Researcher: The target is an immunoglobulin V-set domain-containing protein from Testudinoidea, possibly just one domain of it, and the binder is an antibody Fv.

Target: MAQSQPQEWGLAMGRAMELSGILGGSVTFPLEIPAAEQFEIAAWTVNTNSLVTVTPGKPPNVVLIDKKNYHGRLRILDESYSLQITHLRMEDTGQYRADVNTDKGSVTKRFTLRVYSKSALTQQGALLYPMSPFCTSL

Starting design: VH: QVQLVESGGGLVKPGGSLRLSCVSSGFKFRTYHMSWVRQAPGGGLEWVANILYNGNQIYYVDSVKGRFTSSRDNTKNSLFLQLNSLRAEDTGIYYCTRINNGLENWGQGTLVTVSS VL: DVVLTQSPLSLPVILGQPASISCRSSQSLQDGYGDNYLNWFQQRPGQSPRRLIYKASNRDSGVPERFSGSGSGTDFTLEISRVEAEDVGIYYCMQDLDNLYTFGQGTKVEIK

In silico complex, binder last:
Amino acid sequence: MAQSQPQEWGLAMGRAMELSGILGGSVTFPLEIPAAEQFEIAAWTVNTNSLVTVTPGKPPNVVLIDKKNYHGRLRILDESYSLQITHLRMEDTGQYRADVNTDKGSVTKRFTLRVYSKSALTQQGALLYPMSPFCTSL
Amino acid sequence: QVQLVESGGGLVKPGGSLRLSCVSSGFKFRTYHMSWVRQAPGGGLEWVANILYNGNQIYYVDSVKGRFTSSRDNTKNSLFLQLNSLRAEDTGIYYCTRINNGLENWGQGTLVTVSS
Amino acid sequence: DVVLTQSPLSLPVILGQPASISCRSSQSLQDGYGDNYLNWFQQRPGQSPRRLIYKASNRDSGVPERFSGSGSGTDFTLEISRVEAEDVGIYYCMQDLDNLYTFGQGTKVEIK
Repeated sequence: MAQSQPQEWGLAMGRAMELSGILGGSVTFPLEIPAAEQFEIAAWTVNTNSLVTVTPGKPPNVVLIDKKNYHGRLRILDESYSLQITHLRMEDTGQYRADVNTDKGSVTKRFTLRVYSKSALTQQGALLYPMSPFCTSL
Repeated sequence: QVQLVESGGGLVKPGGSLRLSCVSSGFKFRTYHMSWVRQAPGGGLEWVANILYNGNQIYYVDSVKGRFTSSRDNTKNSLFLQLNSLRAEDTGIYYCTRINNGLENWGQGTLVTVSS
Repeated sequence: DVVLTQSPLSLPVILGQPASISCRSSQSLQDGYGDNYLNWFQQRPGQSPRRLIYKASNRDSGVPERFSGSGSGTDFTLEISRVEAEDVGIYYCMQDLDNLYTFGQGTKVEIK
């Protein structure tokens, strides 16, 4: 599974966490709400467009703002309320923002998502392999 | 019990202004998107505006863009619609509604009459 | 713009008989999850609109079982299985697929 590695120090104070995804895979935008805080609502935005809002519930109470552009590919994780995009497309690359309210106040969390094709990752990986004239001729 | 109470309607001449208010109770207003809908004489309904729970994004029907401004004060459980440059076709009953999988709850409405 | 066309615009009904109202959309109202963003409202004389149906077929809380919604994509129907006297009023469909909602013209239901 293609996994992003969040940079934890970038979440709380407006610094962007960098995320990577593979075309056709999935990516999770972690909210990481402190356990001592009562989650009230999160609003997710890509670039300048609102995507979804989420309030507490089992399952989470999800309101889709942009119902057409993601075609069933948005999920909200039950336990963390984090946003997940499945079946990644190249156009999902962009700047994502979560505006989060808890009983302790508001915070903005920022994410940069880049989606790579499998070919680009194979090329990048191939730079780490020893080159053979026979493999190159194929 | 969800309650939505509109006020601020009245009689105004073309080109004039009004400020509509909607006071809510019985739910956590600050976590709900809200909407304004108007009803023309003769019964037709027209959606006017949507405002997100935090007031950070507002959508308007084209006919009111640049003339109407919606806002909210979550500390007062209040939704507002500023009506400027009013025209005769803006005449109608203006409803405040709570968005929850569509327009779930409606207020009683406030009448705006634009007439010379 | 998404245009909703209701048919008929005037519907005389007989108590105890079924009634049906059609709403046709100029664009599909279906999202990628299969949900159809079509709502039905009832407005009794002198009252504010009341939601009956959301997402094409879900009855709102407190709505009698005689009301049902169906349809998908561009064609939707509200049915009243046995009309009662309190069903007199105007019925509207509305789409909320995007944040630019639109209503049908309304259907006036009255007893013959």

How does it sit?

Modeller: Every structure and outcome here is computed rather than measured. Numbering is sequential along each chain.

VH mainly covers the target's strands. In CDR-H1, R30 forms a salt bridge with target E40, T31 rests on I41, and H33 hydrogen-bonds to T53 and contacts V63. In CDR-H2, Y53 lies across target I41, A43 and T53, and Q57 hydrogen-bonds to S50.

VL mainly meets loops. In CDR-L1, Y33 lies against target L64 and G72 and hydrogen-bonds to the L74 backbone. Y37, also in CDR-L1, and L97, in CDR-L3, both press on target K67, with L97 adding a backbone hydrogen bond.

Researcher: Does VH Y59K + VL L97D compromise recognition of the target?

Modeller: Yes, predicted recognition suffers. VH Y59, in CDR-H2, only grazes target I65, while VL L97 lies against K67. Aspartate might pair with that lysine, but offers little to its hydrocarbon stem. The variant has no reliable pose, so its own contacts are unknown.

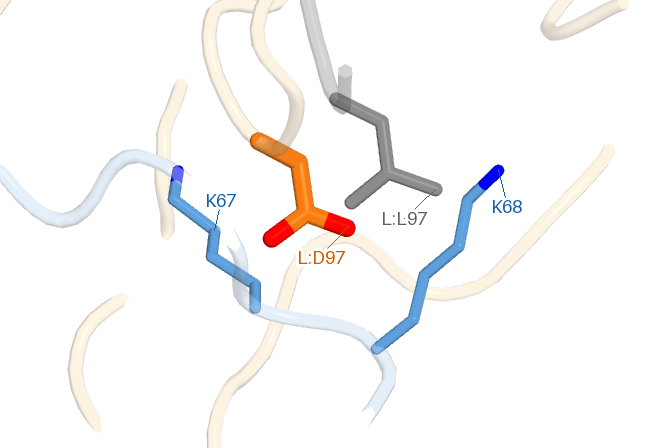
VL L97D beside target K67 and K68, with the old side chain gray, the new one orange and target residues blue. Throughout, dashed lines are the polar contacts of just the one model drawn; only those that persist from model to model count as bonds in the text.

Researcher: Which way does VL Y33F + VL N99S shift affinity?

Modeller: Downward; affinity likely drops. Phenylalanine keeps Y33's ring but lacks the hydroxyl that may bond to the target's L74 backbone. VL N99, in CDR-L3, merely brushes I65. With the pose uncertain, the hydroxyl is only a suspect.

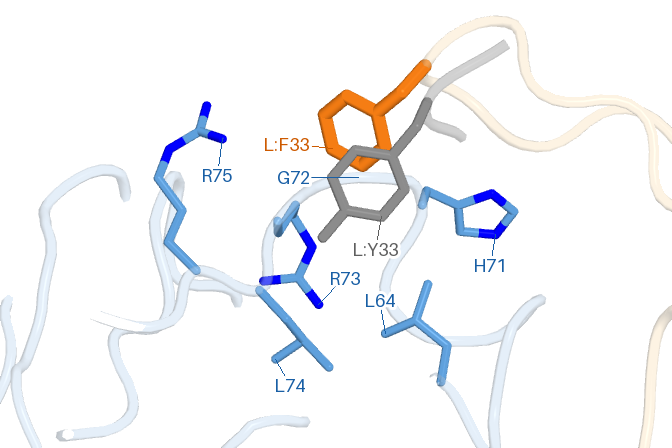
VL Y33F, overlaid on the earlier pose, near target L64, G72 and L74.

Researcher: Tell me whether VH L52H + VL L97A improves affinity.

Modeller: No, predicted affinity drops. VH L52, in CDR-H2, lightly touches target S50 and I65, and histidine is more polar. Alanine at VL 97 leaves little to cover K67. Either could matter, and no dependable pose emerges.

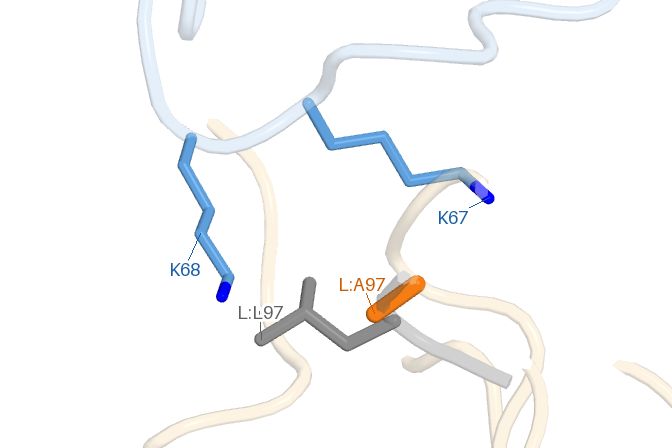
VL L97A beside target K67 and K68.

Researcher: Does VH R30Y + VH Y53W compromise recognition?

Modeller: Yes, severely, by the prediction. Tyrosine cannot replace R30's salt bridge to target E40, and tryptophan may be too bulky for Y53's place over I41, A43 and T53. The binder's placement becomes uncertain.

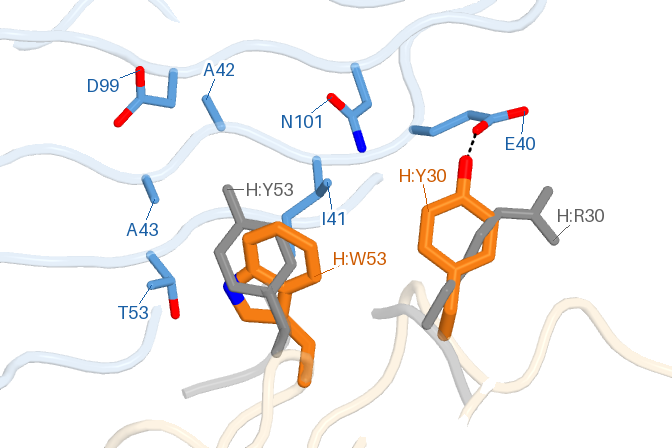
VH Y53W + VH R30Y near target E40, I41, A43 and T53.

Researcher: Predict the direction for VH Y53F + VL D98E.

Modeller: Downward; affinity likely falls. VH 53 keeps its ring but loses its hydroxyl. VL D98, in CDR-L3, just reaches target K68, and glutamate lengthens it without changing the charge. Both mutations are conservative, yet the pose is unsettled; the contacts don't explain why.

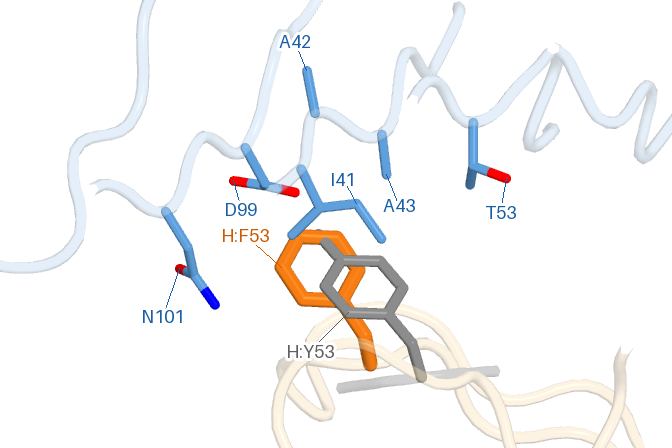
VH Y53F near target I41, A43 and T53.

Researcher: Does VH Y59D + VL Y37W improve affinity?

Modeller: No, computed affinity drops, with no trustworthy pose. Aspartate puts a charge near the target's hydrophobic I65, as lysine did. Tryptophan enlarges the VL ring that lies on K67 and may crowd it.

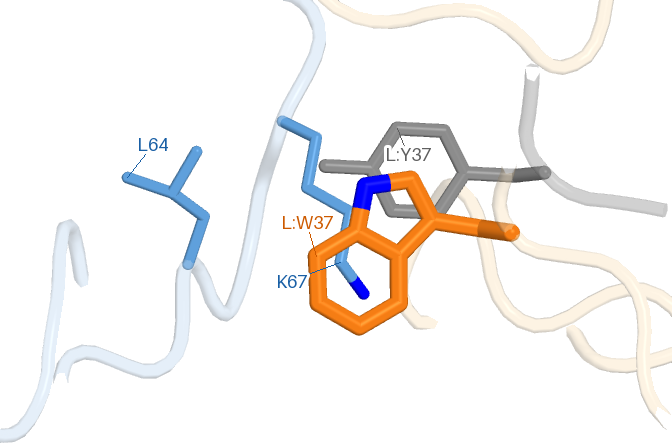
VL Y37W beside target L64 and K67.

Researcher: Is recognition compromised by VH R30P + VL G32T?

Modeller: Yes, predicted recognition is much poorer, and the pose is unresolved. Proline removes the charge facing target E40 and constrains the backbone. VL G32, in CDR-L1, skims target H71 and G72, where there may be little room for threonine.

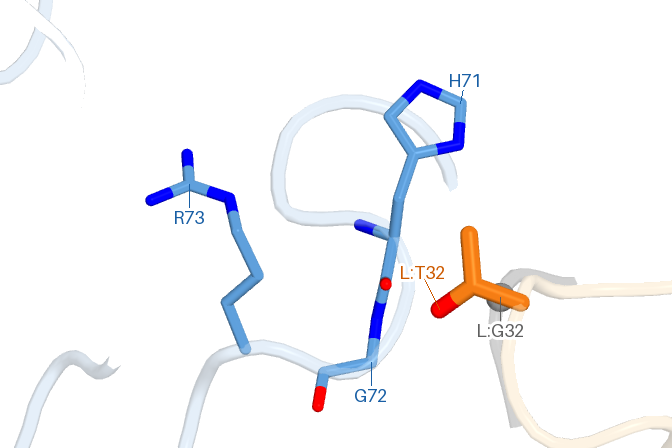
VL G32T, overlaid on the earlier pose, near target H71, G72 and R73.

Researcher: Where does VH Y53V + VL L97N move affinity?

Modeller: Sharply downward, in the prediction. Valine is probably too short to span target I41, A43 and T53, and asparagine puts a polar group where leucine covers K67. Both halves of the interface change, and no convincing pose remains.

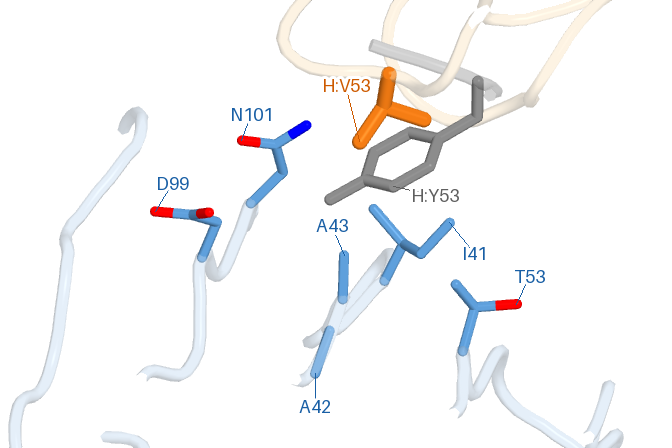
VH Y53V near target I41, A43 and T53.

Researcher: Tell me whether VH H33G + VL L97I raises affinity.

Modeller: No, expected affinity falls steeply. Glycine removes the side chain that meets target T53 and V63. Isoleucine stays hydrophobic beside K67 but branches nearer the backbone. The pose is unreliable, and I cannot separate their effects.

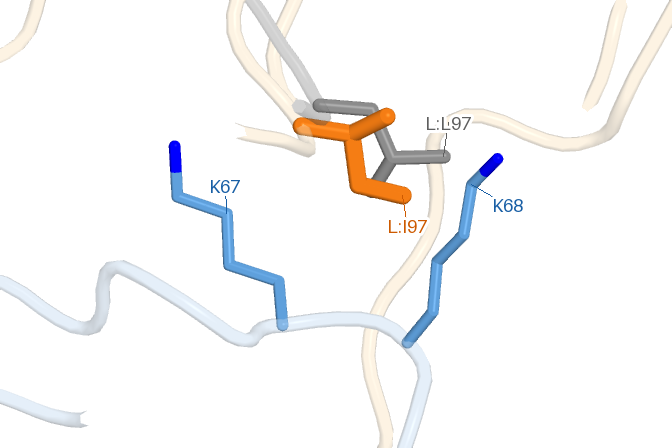
VL L97I beside target K67 and K68.

Researcher: Does VH L52I + VL N99R compromise recognition?

Modeller: Yes, modelled recognition is far weaker. Both original residues sit at the edge of target I65. One changes its branching and the other becomes long and positive, leaving the pose in doubt. Such light contacts don't account for so large a loss.

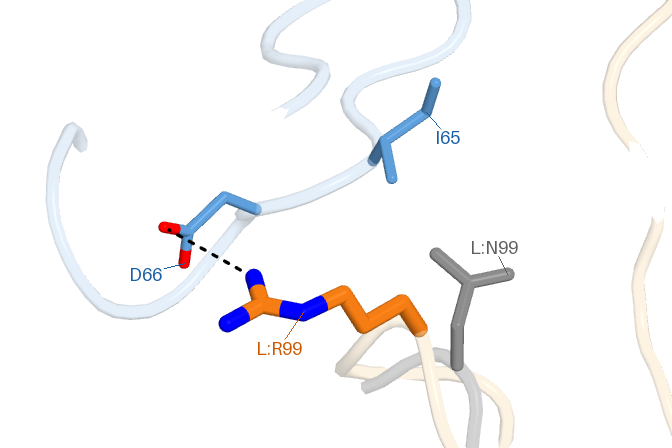
VL N99R near target I65 and D66.

Researcher: Predict how VH H33W + VH L52F shifts affinity.

Modeller: Downward; affinity likely drops a long way. Two larger rings now have to fit around target T53, V63 and I65, and H33's hydrogen bond may be lost. Crowding is plausible, though there is no firm pose to confirm it.

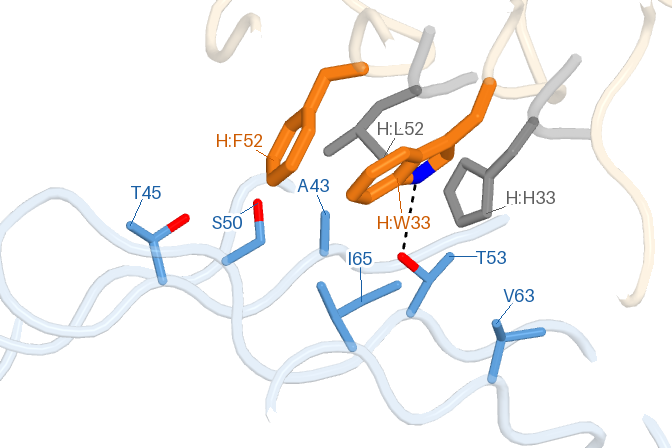
VH H33W + VH L52F near target S50, T53, V63 and I65.

Researcher: Does affinity improve with VL Y33E + VL Y37R?

Modeller: No, predicted affinity drops heavily, without a credible pose. Both CDR-L1 rings give way to charges. Glutamate is a poor cover for target L64 and G72, and arginine could repel K67.

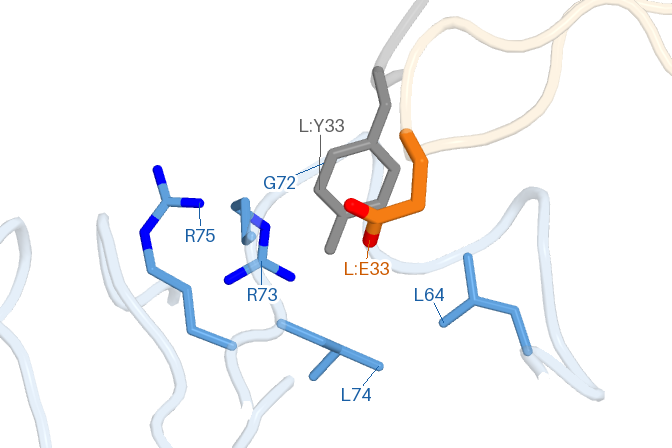
VL Y33E, overlaid on the earlier pose, near target L64, G72 and L74.

Researcher: Does VH E104D + VL D35N compromise recognition?

Modeller: No, predicted recognition improves, and this variant becomes the incumbent. VH 104, in CDR-H3, gets shorter, and VL 35, in CDR-L1, loses its negative charge. Neither touches the target consistently, before or after, so contacts don't explain the gain. An effect on loop shape is possible.

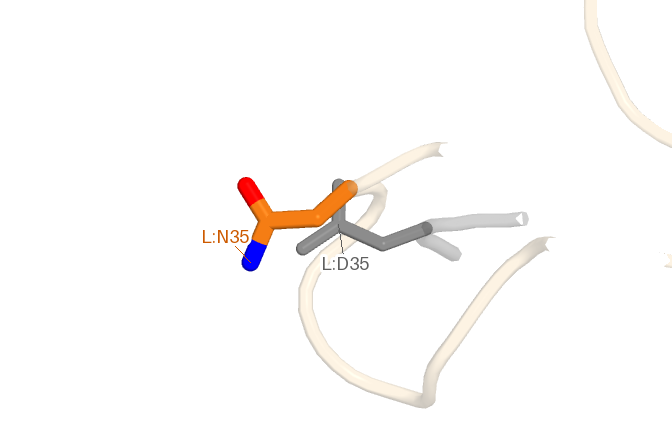
VL D35N, with no target residue close enough to be drawn.

Researcher: From that incumbent, which way does VL N35D + VL D98E move affinity?

Modeller: Downward, by a large predicted margin. Neither position has a stable target contact in the incumbent, and the variant has no clear pose. Restoring aspartate may undo the gain, but D98E also appears in an earlier losing variant, so this doesn't isolate VL 35.

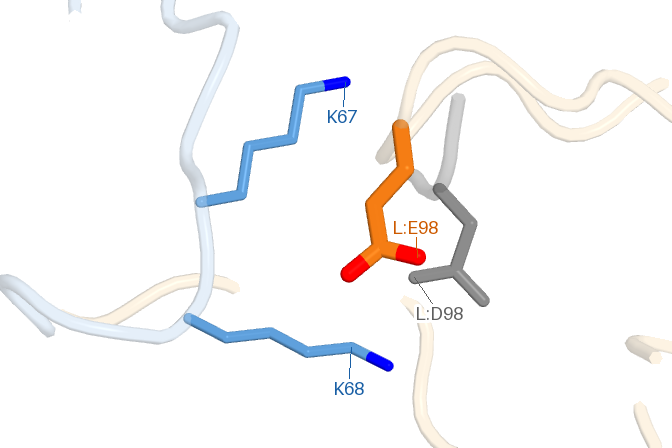
VL D98E, overlaid on the earlier pose, near target K67 and K68.

Researcher: Tell me whether VL Q30L + VL L97F improves affinity.

Modeller: Yes, predicted affinity improves greatly, making this the incumbent. In the previous one, L97 offers only its backbone hydrogen bond to target K67. F97 keeps that bond and lies against both K67 and K68, and an aromatic face suits lysine's long stem and charged tip. VL 30, in CDR-L1, has no lasting contact in either form. The gain comes despite losing a salt bridge between VH K28 and target E40. The ring is the likelier cause, but no variant tests it alone.

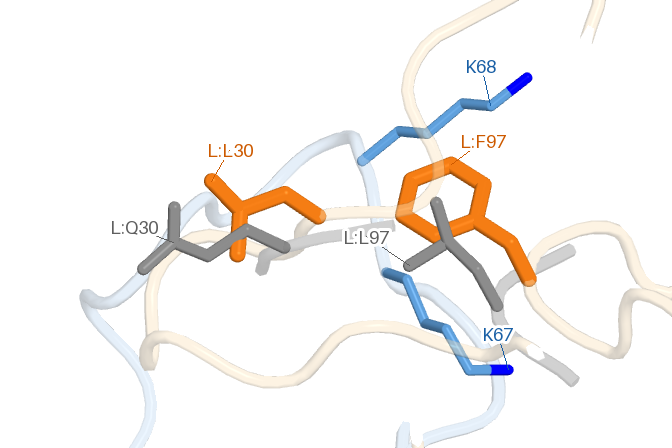
VL L97F + VL Q30L, shown with target K67 and K68.

Researcher: Does VH Y53L + VL F97W compromise recognition?

Modeller: Yes, predicted recognition is greatly reduced, with no secure pose. Leucine removes the flat ring over target I41, A43 and T53, while tryptophan may overfill the space beside K67 and K68.

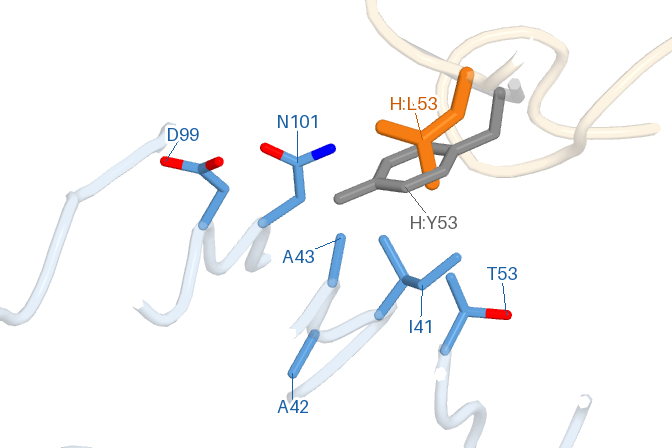
VH Y53L near target I41, A43 and T53.

Researcher: Which design is best overall?

Modeller: The incumbent, carrying VH E104D + VL Q30L + VL D35N + VL L97F. It is predicted to be far better than the start, with a confidently modelled interface.

Final design: VH: QVQLVESGGGLVKPGGSLRLSCVSSGFKFRTYHMSWVRQAPGGGLEWVANILYNGNQIYYVDSVKGRFTSSRDNTKNSLFLQLNSLRAEDTGIYYCTRINNGLDNWGQGTLVTVSS VL: DVVLTQSPLSLPVILGQPASISCRSSQSLLDGYGNNYLNWFQQRPGQSPRRLIYKASNRDSGVPERFSGSGSGTDFTLEISRVEAEDVGIYYCMQDFDNLYTFGQGTKVEIK

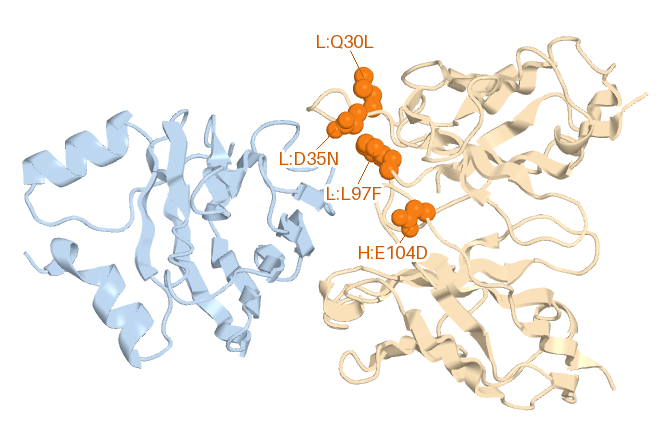
The final complex, with the target pale blue, the binder pale orange and side chains that differ from the start as orange spheres.

Researcher: What does this target want from a binder?

Modeller: On the strands, the predictions favor a positive VH R30 opposite target E40, T31 on I41, a hydrogen-bonding H33 at T53, and Y53 across I41, A43 and T53. Nearby, VH L52 supplies a modest hydrophobic side chain against target I65.

On the VL side, they favor aromatic rings. Y33 covers target L64 and G72 and bonds to the R73 and L74 backbone. Y37 and F97 lie against K67, with F97 also reaching K68, while D96 and F97 make backbone hydrogen bonds to K67. VL N35, VL L30 and VH D104 are worth keeping, though their roles are unexplained.

The predictions disfavor losing the charge at VH 30, replacing VH Y53 even with another ring, putting small or polar residues at VL 97, swapping the CDR-L1 tyrosines for charges, and enlarging contact residues to tryptophan. Every variant pairs two mutations, so each single-position preference remains an inference.